# Editing a minibinder against a DUF559 domain-containing protein

The target was a DUF559 domain-containing protein.

Target sequence: MQRQWTRARQLRNASTDAERRLWYFLRRRQLAGHRFRRQYPLAGYIVDFICVPARLVIELDGGQHLDAIEYDERRSAALQREGYRVLRFWNDDVLLRTDDVMREIFRVLEEKSEA

Starting binder sequence: MKKKYRFIRIIYPYEDGNRFTYKVIDENGTERVIVGAKDVDEVIEKLKEKLGIKDIVILAVEEEEEIR

In silico complex, binder last:
């Protein structure tokens, strides 16, 4: 039963690295002047990244098992009731294909500015 | 358990490669983004790997262009 401890440590490390990498590109209004915040309390949850004026939440997933799907659904529904769009990216995509992740985030932000 | 998804390929201006960004939307409206995929089959394999699901039902495969 020691595999759970090792797996949890690996997932924690990858999640921290992905969060740090994405924040480096989101901070200081670097993405077309949009202000992001991280680790933001909303609807009873702490979201990874948020742009409040755009009503956009970004969540980074490590992926695991169907057991987490119900939690993710409750979380997403709560955020959507507050008027937020939630985009989920996988940690490995953030780490390995950062430019593509940033391009999609930018595209979504520009959609909302065209109301 | 079977999960049902819409797949949307995002078409960016100036992109001429063979790897694409996909938006994957389930029946509850949960939106996941996969970048760097060659095709829908690669997206499906990533979903199975990351979510631990065995069977996926394709509801639609669509394209969405970025307009500037």
């Amino acid at each position: 039963m020691q595999r759970q401890w090792t797996r949890a440590r690996q997932l924690r490390n990858a999640s921290t690295d992905a969060e740090r990498r994405l924040w480096y590109f989101l901070r200081r209004r670097q993405l077309a002047g949009h202000r992001f915040r991280r680790q933001y309390p909303l609807a009873g949850y702490i979201v990874d990244f948020i742009c409040v004026p755009a009503r956009l939440v970004i969540e980074l997933d490590g992926g695991q098992h169907l057991d987490a799907i119900e939690y993710d659904e409750r979380r997403s529904a709560a955020l959507q009731r507050e008027g937020y769009r939630v985009l989920r990216f996988w940690n490995d995509d953030v780490l390995l294909r950062t430019d593509d992740v940033m391009r999609e985030i930018f595209r979504v932000l520009e959609e909302k500015s065209e109301a | 358990m079977k999960k049902k998804y819409r797949f949307i390929r995002i078409i960016y201006p100036y992109e001429d490669g063979n790897r694409f960004t996909y938006k994957v939307i389930d029946e509850n409206g949960t939106e996941r983004v996969i970048v760097g995929a060659k095709d829908v089959d690669e997206v499906i394999e990533k979903l199975k790997e990351k979510l631990g699901i065995k069977d996926i039902v394709i509801l639609a495969v669509e394209e969405e262009e970025e307009i500037r």

All structures and changes in binding described here were computed, not measured.

## Round 1: P13T

The binder's Pro13 sat in a loop and had no lasting contact with the target. Replacing it with threonine was predicted to be harmless, though no better. Thr13 made no steady contact either, which probably explains the indifference. The starting design remained the running best.

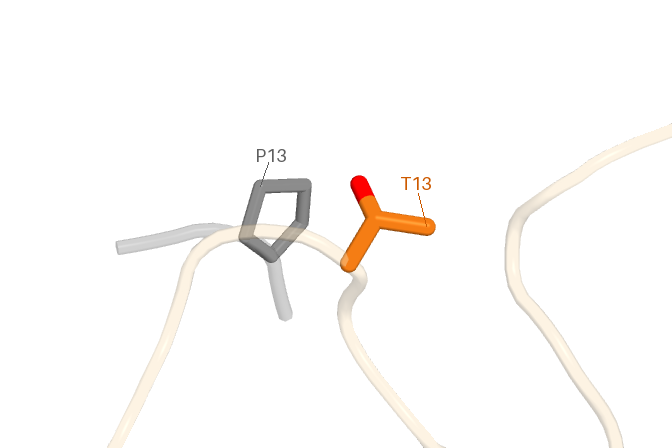
P13T with no target residue near enough to draw; close-ups show the old side chain in gray, the new one in orange and target residues in blue. Each close-up shows one of several predicted models, with close polar atoms joined by dashes; the discussion ignores those that don't recur across predictions.

## Round 2: V35A and E64D

Val35, on the binder's third strand, packed against the target's Asp93, Arg97, Asp100 and Val101, and its backbone hydrogen-bonded to Asp93. Glu64, on the fifth strand, formed a salt bridge with the target's Arg107 near the like-charged Glu111.

Together, the edits were expected to leave affinity about the same, and they were not kept. Ala35 no longer reached Val101, while Asp64 held the salt bridge and avoided Glu111. A small loss and a small gain may have cancelled.

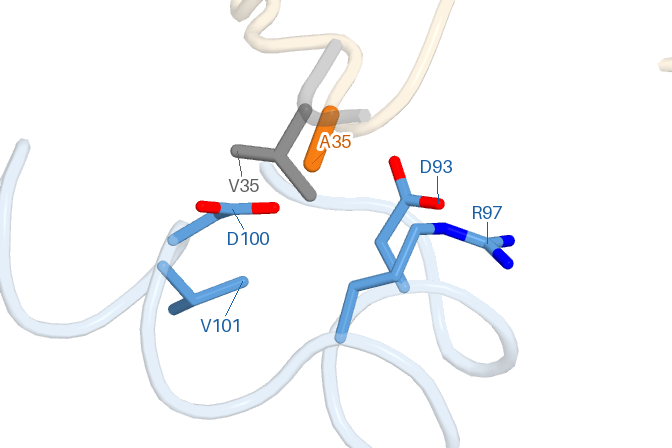
V35A beside the target's Asp93, Arg97, Asp100 and Val101.

## Round 3: I53Y

Ile53, in a binder loop, only grazed the target's Leu66. The tyrosine variant was predicted to bind more weakly and was dropped. Tyr53 actually packed against both Leu66 and Ile69, so the contacts don't explain the loss.

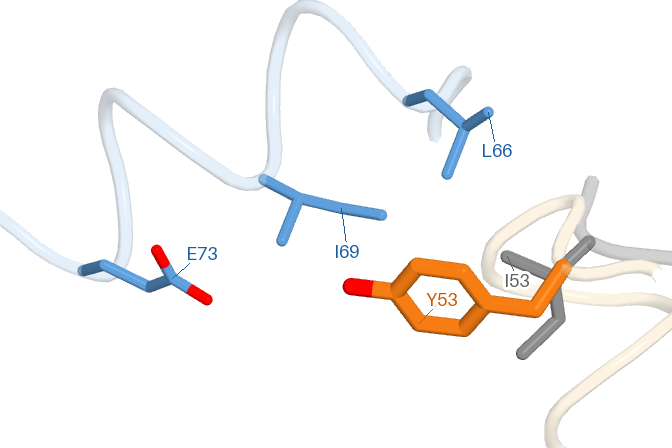
I53Y near the target's Leu66, Ile69 and Glu73.

## Round 4: Y12F and V35R

The binder's loop residue Tyr12 lay against the target's Arg103 and Arg107 and hydrogen-bonded to Glu104. Val35 occupied the patch between the target's Asp93 and Val101.

This pair was predicted to be very harmful and was rejected. No reliable bound arrangement emerged. Phenylalanine lacks tyrosine's hydrogen-bonding hydroxyl, and arginine would put a long, positive side chain beside the target's Arg97. Either could have been responsible.

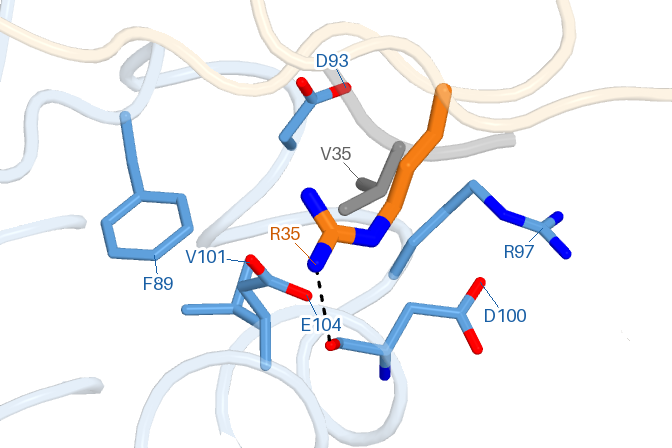
V35R among the target's Phe89, Asp93, Arg97, Asp100, Val101 and Glu104.

## Round 5: K23E

Lys23, on the binder's second strand, had mixed surroundings: it formed a salt bridge with the target's Glu104 but sat close to the positive Arg85 and Arg107.

Reversing its charge was expected to reduce affinity sharply, so lysine stayed. The variant could not be placed on the target with confidence. A carboxylate here may have been repelled by Glu104 more than it was attracted by the arginines.

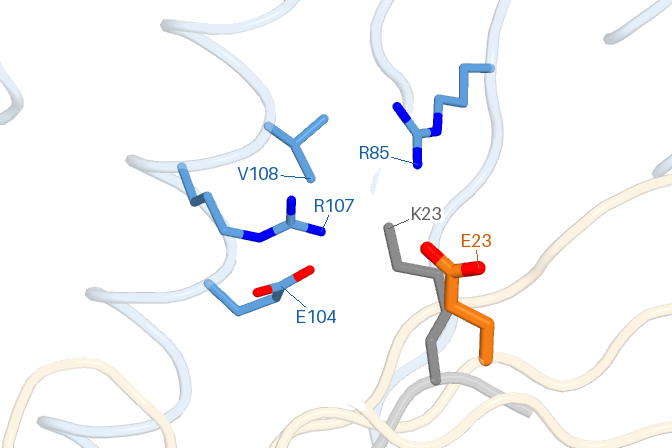
K23E, overlaid on the earlier design's pose, near the target's Arg85, Glu104, Arg107 and Val108.

## Round 6: E31D

Glu31, on the binder's third strand, formed a salt bridge with the target's Arg85, packed on Leu87 and made a backbone hydrogen bond with Arg88.

Shortening it was predicted to be harmful, and the edit was discarded. Asp31 merely brushed the target strand from Arg85 to Arg88, although the binder's Thr30 picked up Ser76. The charge was unchanged, so glutamate's extra reach was probably what mattered.

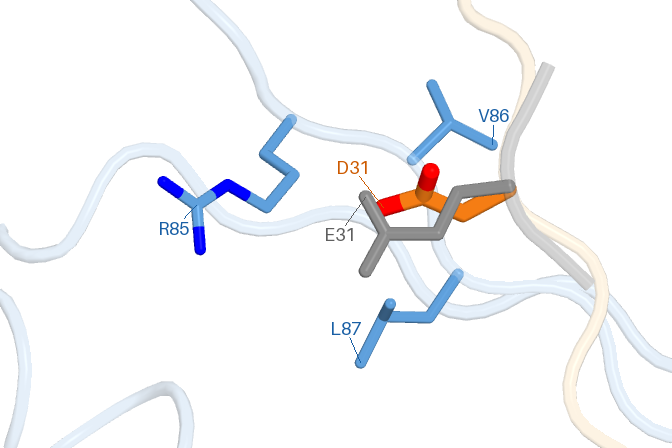
E31D facing the target's Arg85, Val86 and Leu87.

## Round 7: E64D

Here the binder's Glu64, paired with the target's Arg107 and close to Glu111, was shortened on its own. The edit was expected to enhance affinity, and this design became the running best.

Asp64 had the same neighbors as before. Elsewhere, the binder's Lys23 gained packing on Glu104, while Val33 lost Glu104 and Lys46 lost Trp90. These shifts offered no clear explanation, but the result suggested that V35A had masked a benefit in round 2.

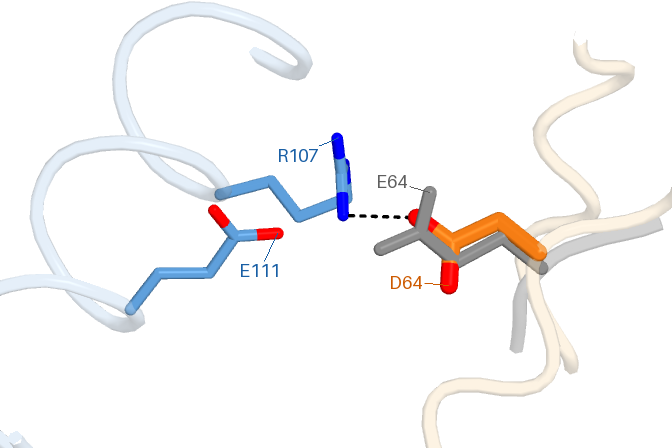
E64D with the target's Arg107 and Glu111.

## Round 8: V33N and R68F

The binder's Val33 shared a backbone hydrogen bond with the target's Arg88 and packed against Phe89. Arg68, at the binder's C-terminus, had no steady partner.

The variant was predicted to bind much more weakly and was set aside. Asn33 kept both contacts and added a hydrogen bond to Arg88's backbone, but the binder's Glu31 lost its Leu87 packing and its own backbone bond to Arg88. A polar side chain may have disturbed the strand pairing, though Phe68, which touched nothing steadily, could also have contributed.

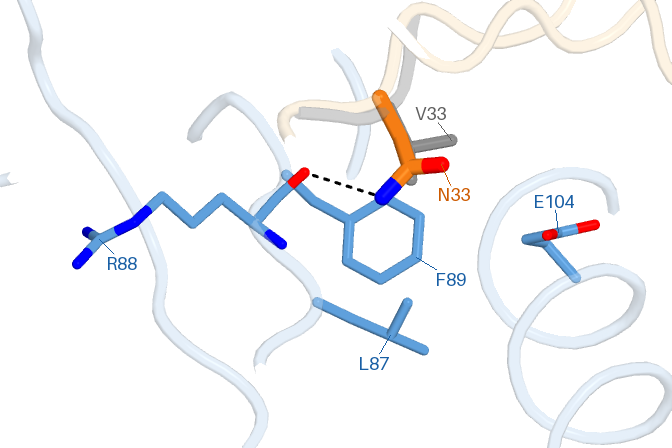
V33N beside the target's Leu87, Arg88, Phe89 and Glu104.

## Round 9: G36D and G52L

Both binder glycines made only glancing contact: Gly36, on the third strand, with the target's Arg97 and Asp100, and Gly52, in a loop, with Leu66.

Giving them side chains was expected to reduce affinity, and neither edit was kept. Asp36 packed on Arg97 and Leu52 on Leu66, but the binder's Lys46 lost its salt bridge to Asp93. Glycine allows backbone angles that other residues resist, so strain may have outweighed the new packing.

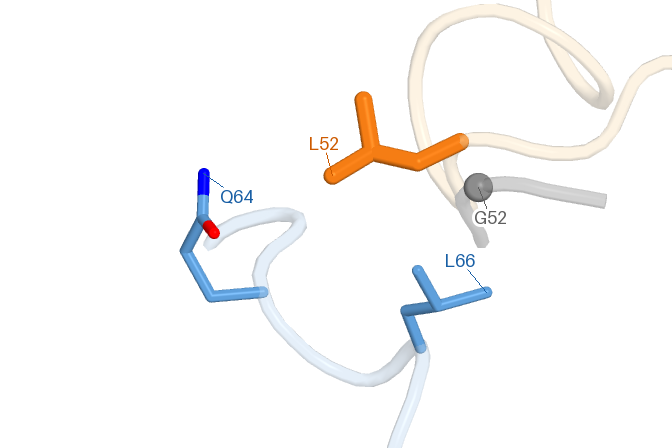
G52L near the target's Gln64 and Leu66.

## Round 10: K3Q, D26S, N28S and I53N

Three of these binder residues lay near the target's Glu73: Lys3, on the first strand, formed a salt bridge with it, Asp26 brought a like charge close, and Asn28 grazed it and Gln80. Ile53 lightly touched Leu66 and Ile69.

The combination was predicted to be severely harmful and went no further. It yielded no trustworthy complex. Removing the positive partner of Glu73 was one plausible cause, and making position 53 polar beside two hydrophobic residues was another.

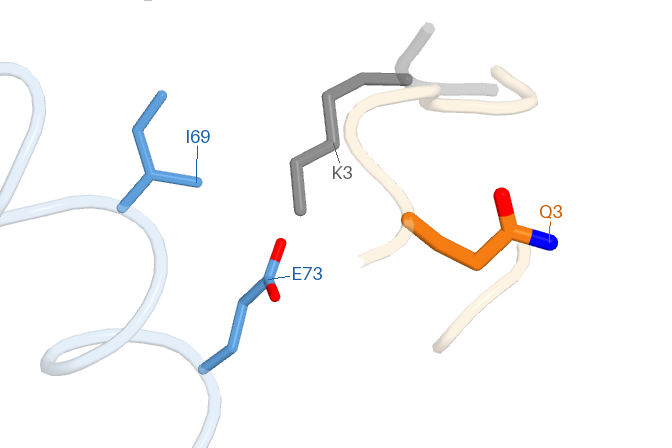
K3Q, overlaid on the earlier design's pose, with the target's Ile69 and Glu73.

## Round 11: K23L and A37M

The binder's Lys23 packed against the target's Glu104 and formed a salt bridge with it, still close to Arg85 and Arg107. Ala37, on the third strand, had no steady contact.

This design was predicted to bind more tightly and took over as the running best. Leu23 only brushed Arg85 and Leu87, Met37 made no lasting contact, and the binder's Val33 regained Glu104. A neutral residue may suit a spot where either charge meets repulsion, which would fit round 5 too. The two edits were not tested separately, however.

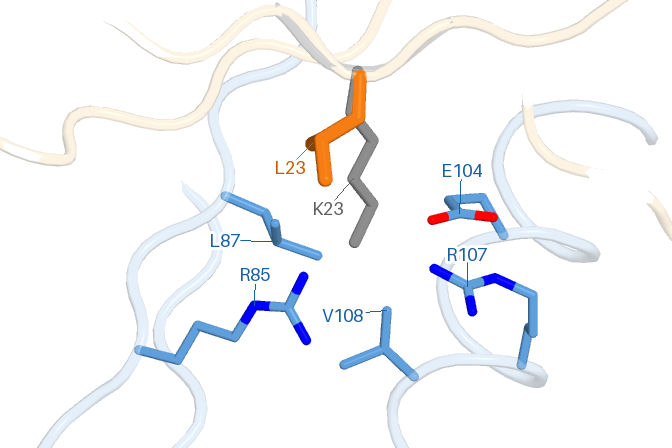
K23L among the target's Arg85, Leu87, Glu104, Arg107 and Val108.

## Round 12: Y12V

The binder's Tyr12 now packed against Arg103, Glu104 and Arg107 on a target helix, with a hydrogen bond to Glu104. Valine was predicted to be harmful here, so tyrosine stayed.

Val12 reached only Arg103. A small branched side chain probably could not replace a ring that lay across long side chains while also donating a hydrogen bond.

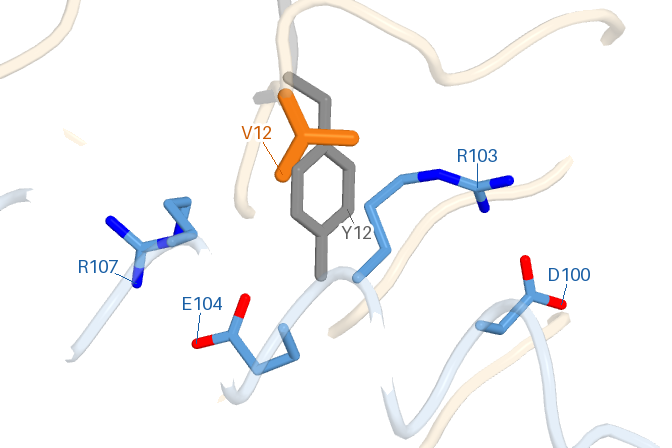
Y12V against the target's Asp100, Arg103, Glu104 and Arg107.

## Round 13: K4E, I34V, D55E and I67L

The binder's strand residues Lys4 and Asp55 had no steady target contact. Ile34 skimmed the target's Trp90 and Asp93, and Ile67, near the C-terminus, packed on Glu111.

Affinity was expected to stay about level, and the running best was unchanged. Glu4 and Glu55 found no partners, Val34 skimmed the same residues, and Leu67 let go of Glu111. The binder's Lys46 gained Trp90 while Thr30 lost Ser76. These positions seemed to bear little of the interface.

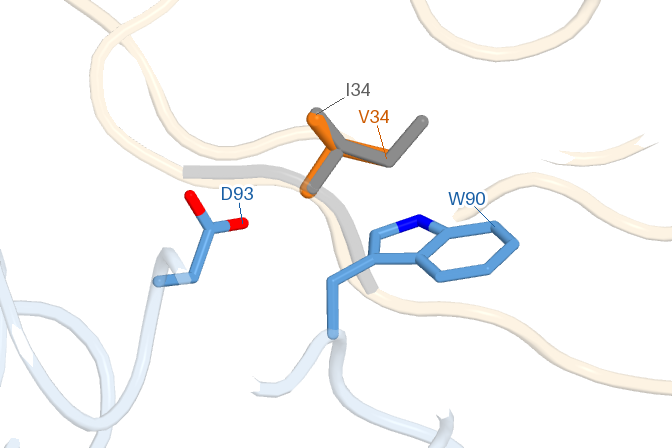
I34V with the target's Trp90 and Asp93.

## Round 14: Y5K and I34V

Tyr5, on the binder's first strand, made no lasting target contact, and Ile34 lay lightly against the target's Trp90 and Asp93. The pair was expected to reduce affinity greatly and was rejected.

Neither position's contacts changed, yet the binder lost Lys3's salt bridge to Glu73, Ile10's packing on Arg107 and Tyr12's packing on Arg103. Since I34V had been tolerated in round 13, Y5K was the likelier cause. Tyr5 may have supported the binder's own fold.

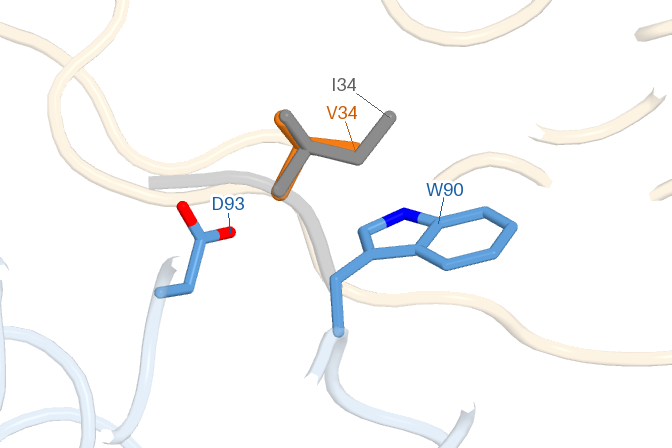
I34V next to the target's Trp90 and Asp93.

## Round 15: Y12A and K50R

Tyr12 spanned the target's Arg103, Glu104 and Arg107. Lys50, on the binder's helix, packed on Trp90, formed a salt bridge with Asp92 and made a backbone hydrogen bond with Gln64.

Binding was predicted to be far weaker, and both edits were dropped. Ala12 had no steady contact at all, while Arg50 kept Trp90 and Asp92 but lost Gln64. Losing the ring probably hurt, as in round 12, though the share due to K50R was unknown.

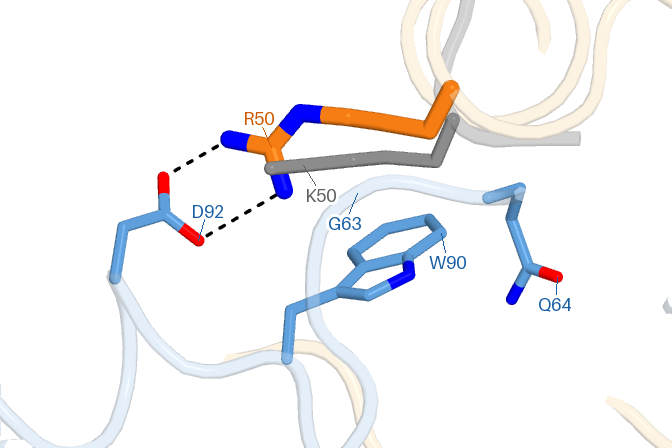
K50R near the target's Gly63, Gln64, Trp90 and Asp92.

## Round 16: Y12E and I53V

The binder's Tyr12 sat between the target's Arg103 and Arg107, hydrogen-bonded to Glu104, while Ile53 just reached Ile69. These edits were predicted to be harmful and were not carried forward.

Glu12 only grazed Arg107, forming no salt bridge, and Val53 touched Ile69 as lightly as before. Negative charge seemed a poor substitute for the ring, perhaps because the acidic Glu104 also lay there, although I53V could have played a part.

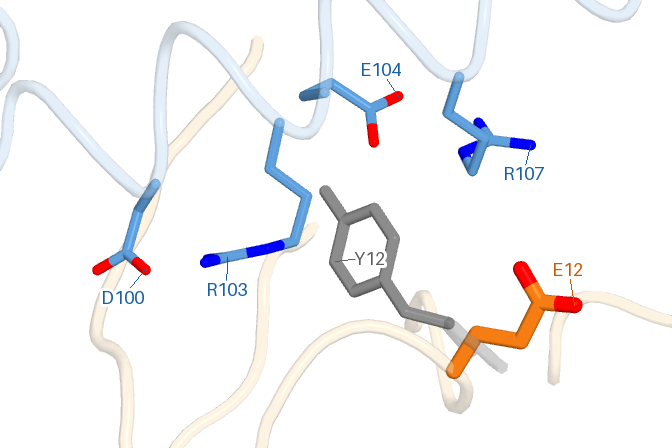
Y12E facing the target's Asp100, Arg103, Glu104 and Arg107.

## Round 17: K3R, P13T, T30N and I34V

The binder's Lys3 formed a salt bridge with the target's Glu73, and Pro13 had no steady contact. On the third strand, Thr30 packed on Ser76 and Ile34 skimmed Trp90 and Asp93.

The set was predicted to be helpful, making this the new running best. Arg3 kept the salt bridge and added packing on Ile69, Asn30 hydrogen-bonded to Gln80, and both Val34 and the binder's Lys46 packed on Trp90. Thr13 stayed out of contact, and the binder's Arg32 lost its salt bridge to Asp72. Arginine's reach and asparagine's amide plausibly suited this target helix, but no single edit could be credited.

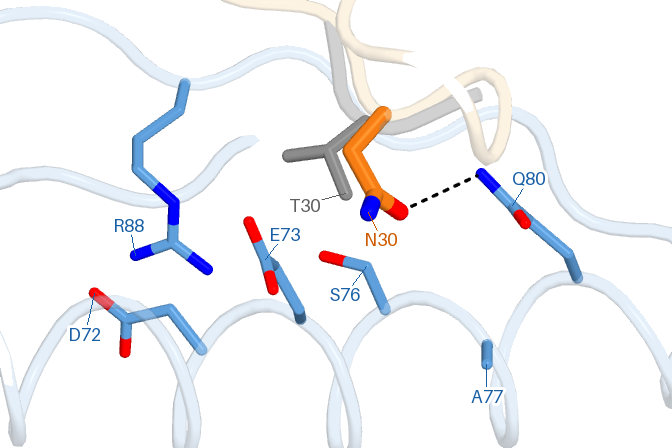
T30N among the target's Asp72, Glu73, Ser76, Ala77, Gln80 and Arg88.

## Round 18: V35A

The binder's Val35 still packed on the target's Asp93, Arg97, Asp100 and Val101, with its backbone bonded to Asp93. Alone, the alanine edit was expected to reduce affinity, so valine was retained.

Ala35 again fell short of Val101. The binder's Tyr12 also lost Arg107, though Tyr14 gained a hydrogen bond to Arg103. Valine's methyl groups probably supplied useful hydrophobic packing, consistent with a cancellation in round 2.

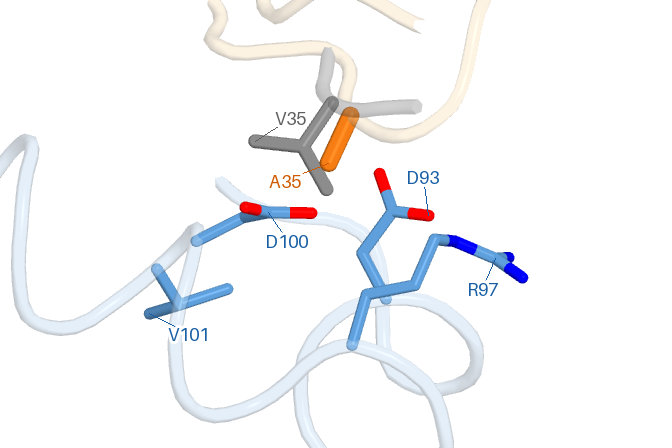
V35A with the target's Asp93, Arg97, Asp100 and Val101.

## Round 19: Y12L, N30Q, V35L and I67L

The binder's Tyr12 packed on the target's Arg103 and Arg107 and hydrogen-bonded to Glu104, while Asn30 hydrogen-bonded to Gln80. Val35 held its patch by Asp93 and Val101, and Ile67 brushed Glu111.

This variant was predicted to bind far more weakly and was rejected. Leu12 and Leu67 had no steady contacts, Gln30 switched to the backbone of Asp72, and Leu35 kept the packing but lost the backbone bond to Asp93. The binder's Arg3 also lost Glu73, which Arg6 picked up. The interface appeared to have shifted, with the blame impossible to divide.

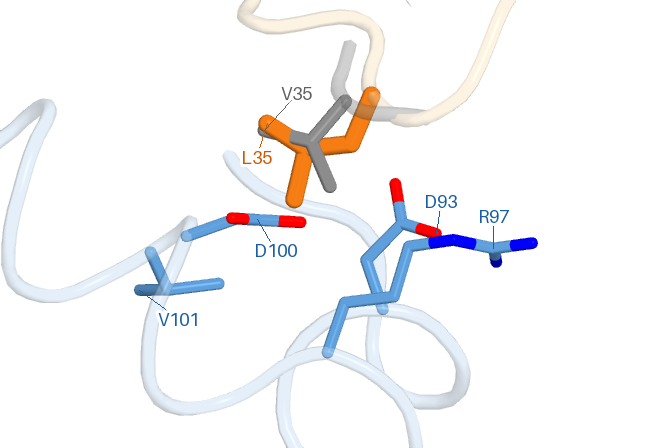
V35L beside the target's Asp93, Arg97, Asp100 and Val101.

## The overall best design

The round 17 design was the overall best, carrying K3R, P13T, K23L, T30N, I34V, A37M and E64D. It was predicted to bind much more tightly than the start, with a confidently modelled interface.

Final binder sequence: MKRKYRFIRIIYTYEDGNRFTYLVIDENGNERVVVGMKDVDEVIEKLKEKLGIKDIVILAVEEDEEIR

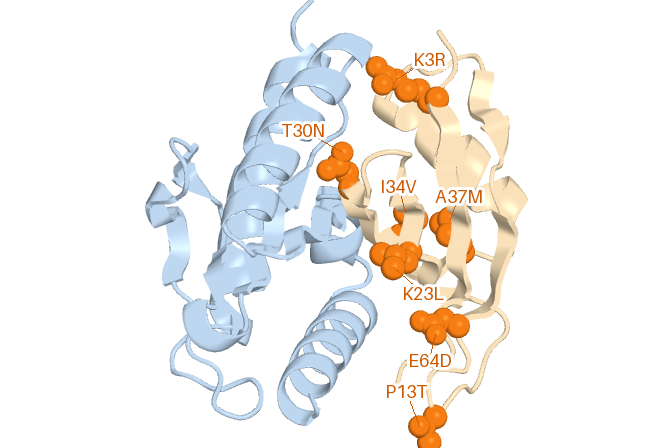
The whole final complex, with the target in pale blue, the binder in pale orange and side chains that differ from the start as orange spheres.

## What this target wants from a binder

The predictions favored a binder strand paired with the target's backbone at Arg88. Along it, they favored glutamate at 31, long enough to reach Arg85, and compact hydrophobic valines at 33 and 35, against Phe89 and Val101. The binder's Arg32 paired with Asp61 and Leu51 packed on Trp90, though neither was varied. Lys46 and Lys50 also packed on Trp90 while matching the nearby Asp92.

At the target helix bearing Arg103, Glu104 and Arg107, the predictions favored tyrosine at binder position 12, which offered both a ring and a hydroxyl. Every design replacing it fared worse, although only valine was tried alone. Aspartate was preferred over glutamate at 64, for unclear reasons. With less certainty, because they came in groups, the predictions favored a neutral residue at 23, a positive one at 3 facing Glu73, and asparagine at 30 facing Gln80.

They argued against a negative charge at 23, shorter side chains at 31 or 35, and tyrosine at 53. More tentatively, they disfavored a polar residue at 33, replacing Gly36 and Gly52 together, and swapping Tyr5 for lysine, even though Tyr5 had no steady contact with the target.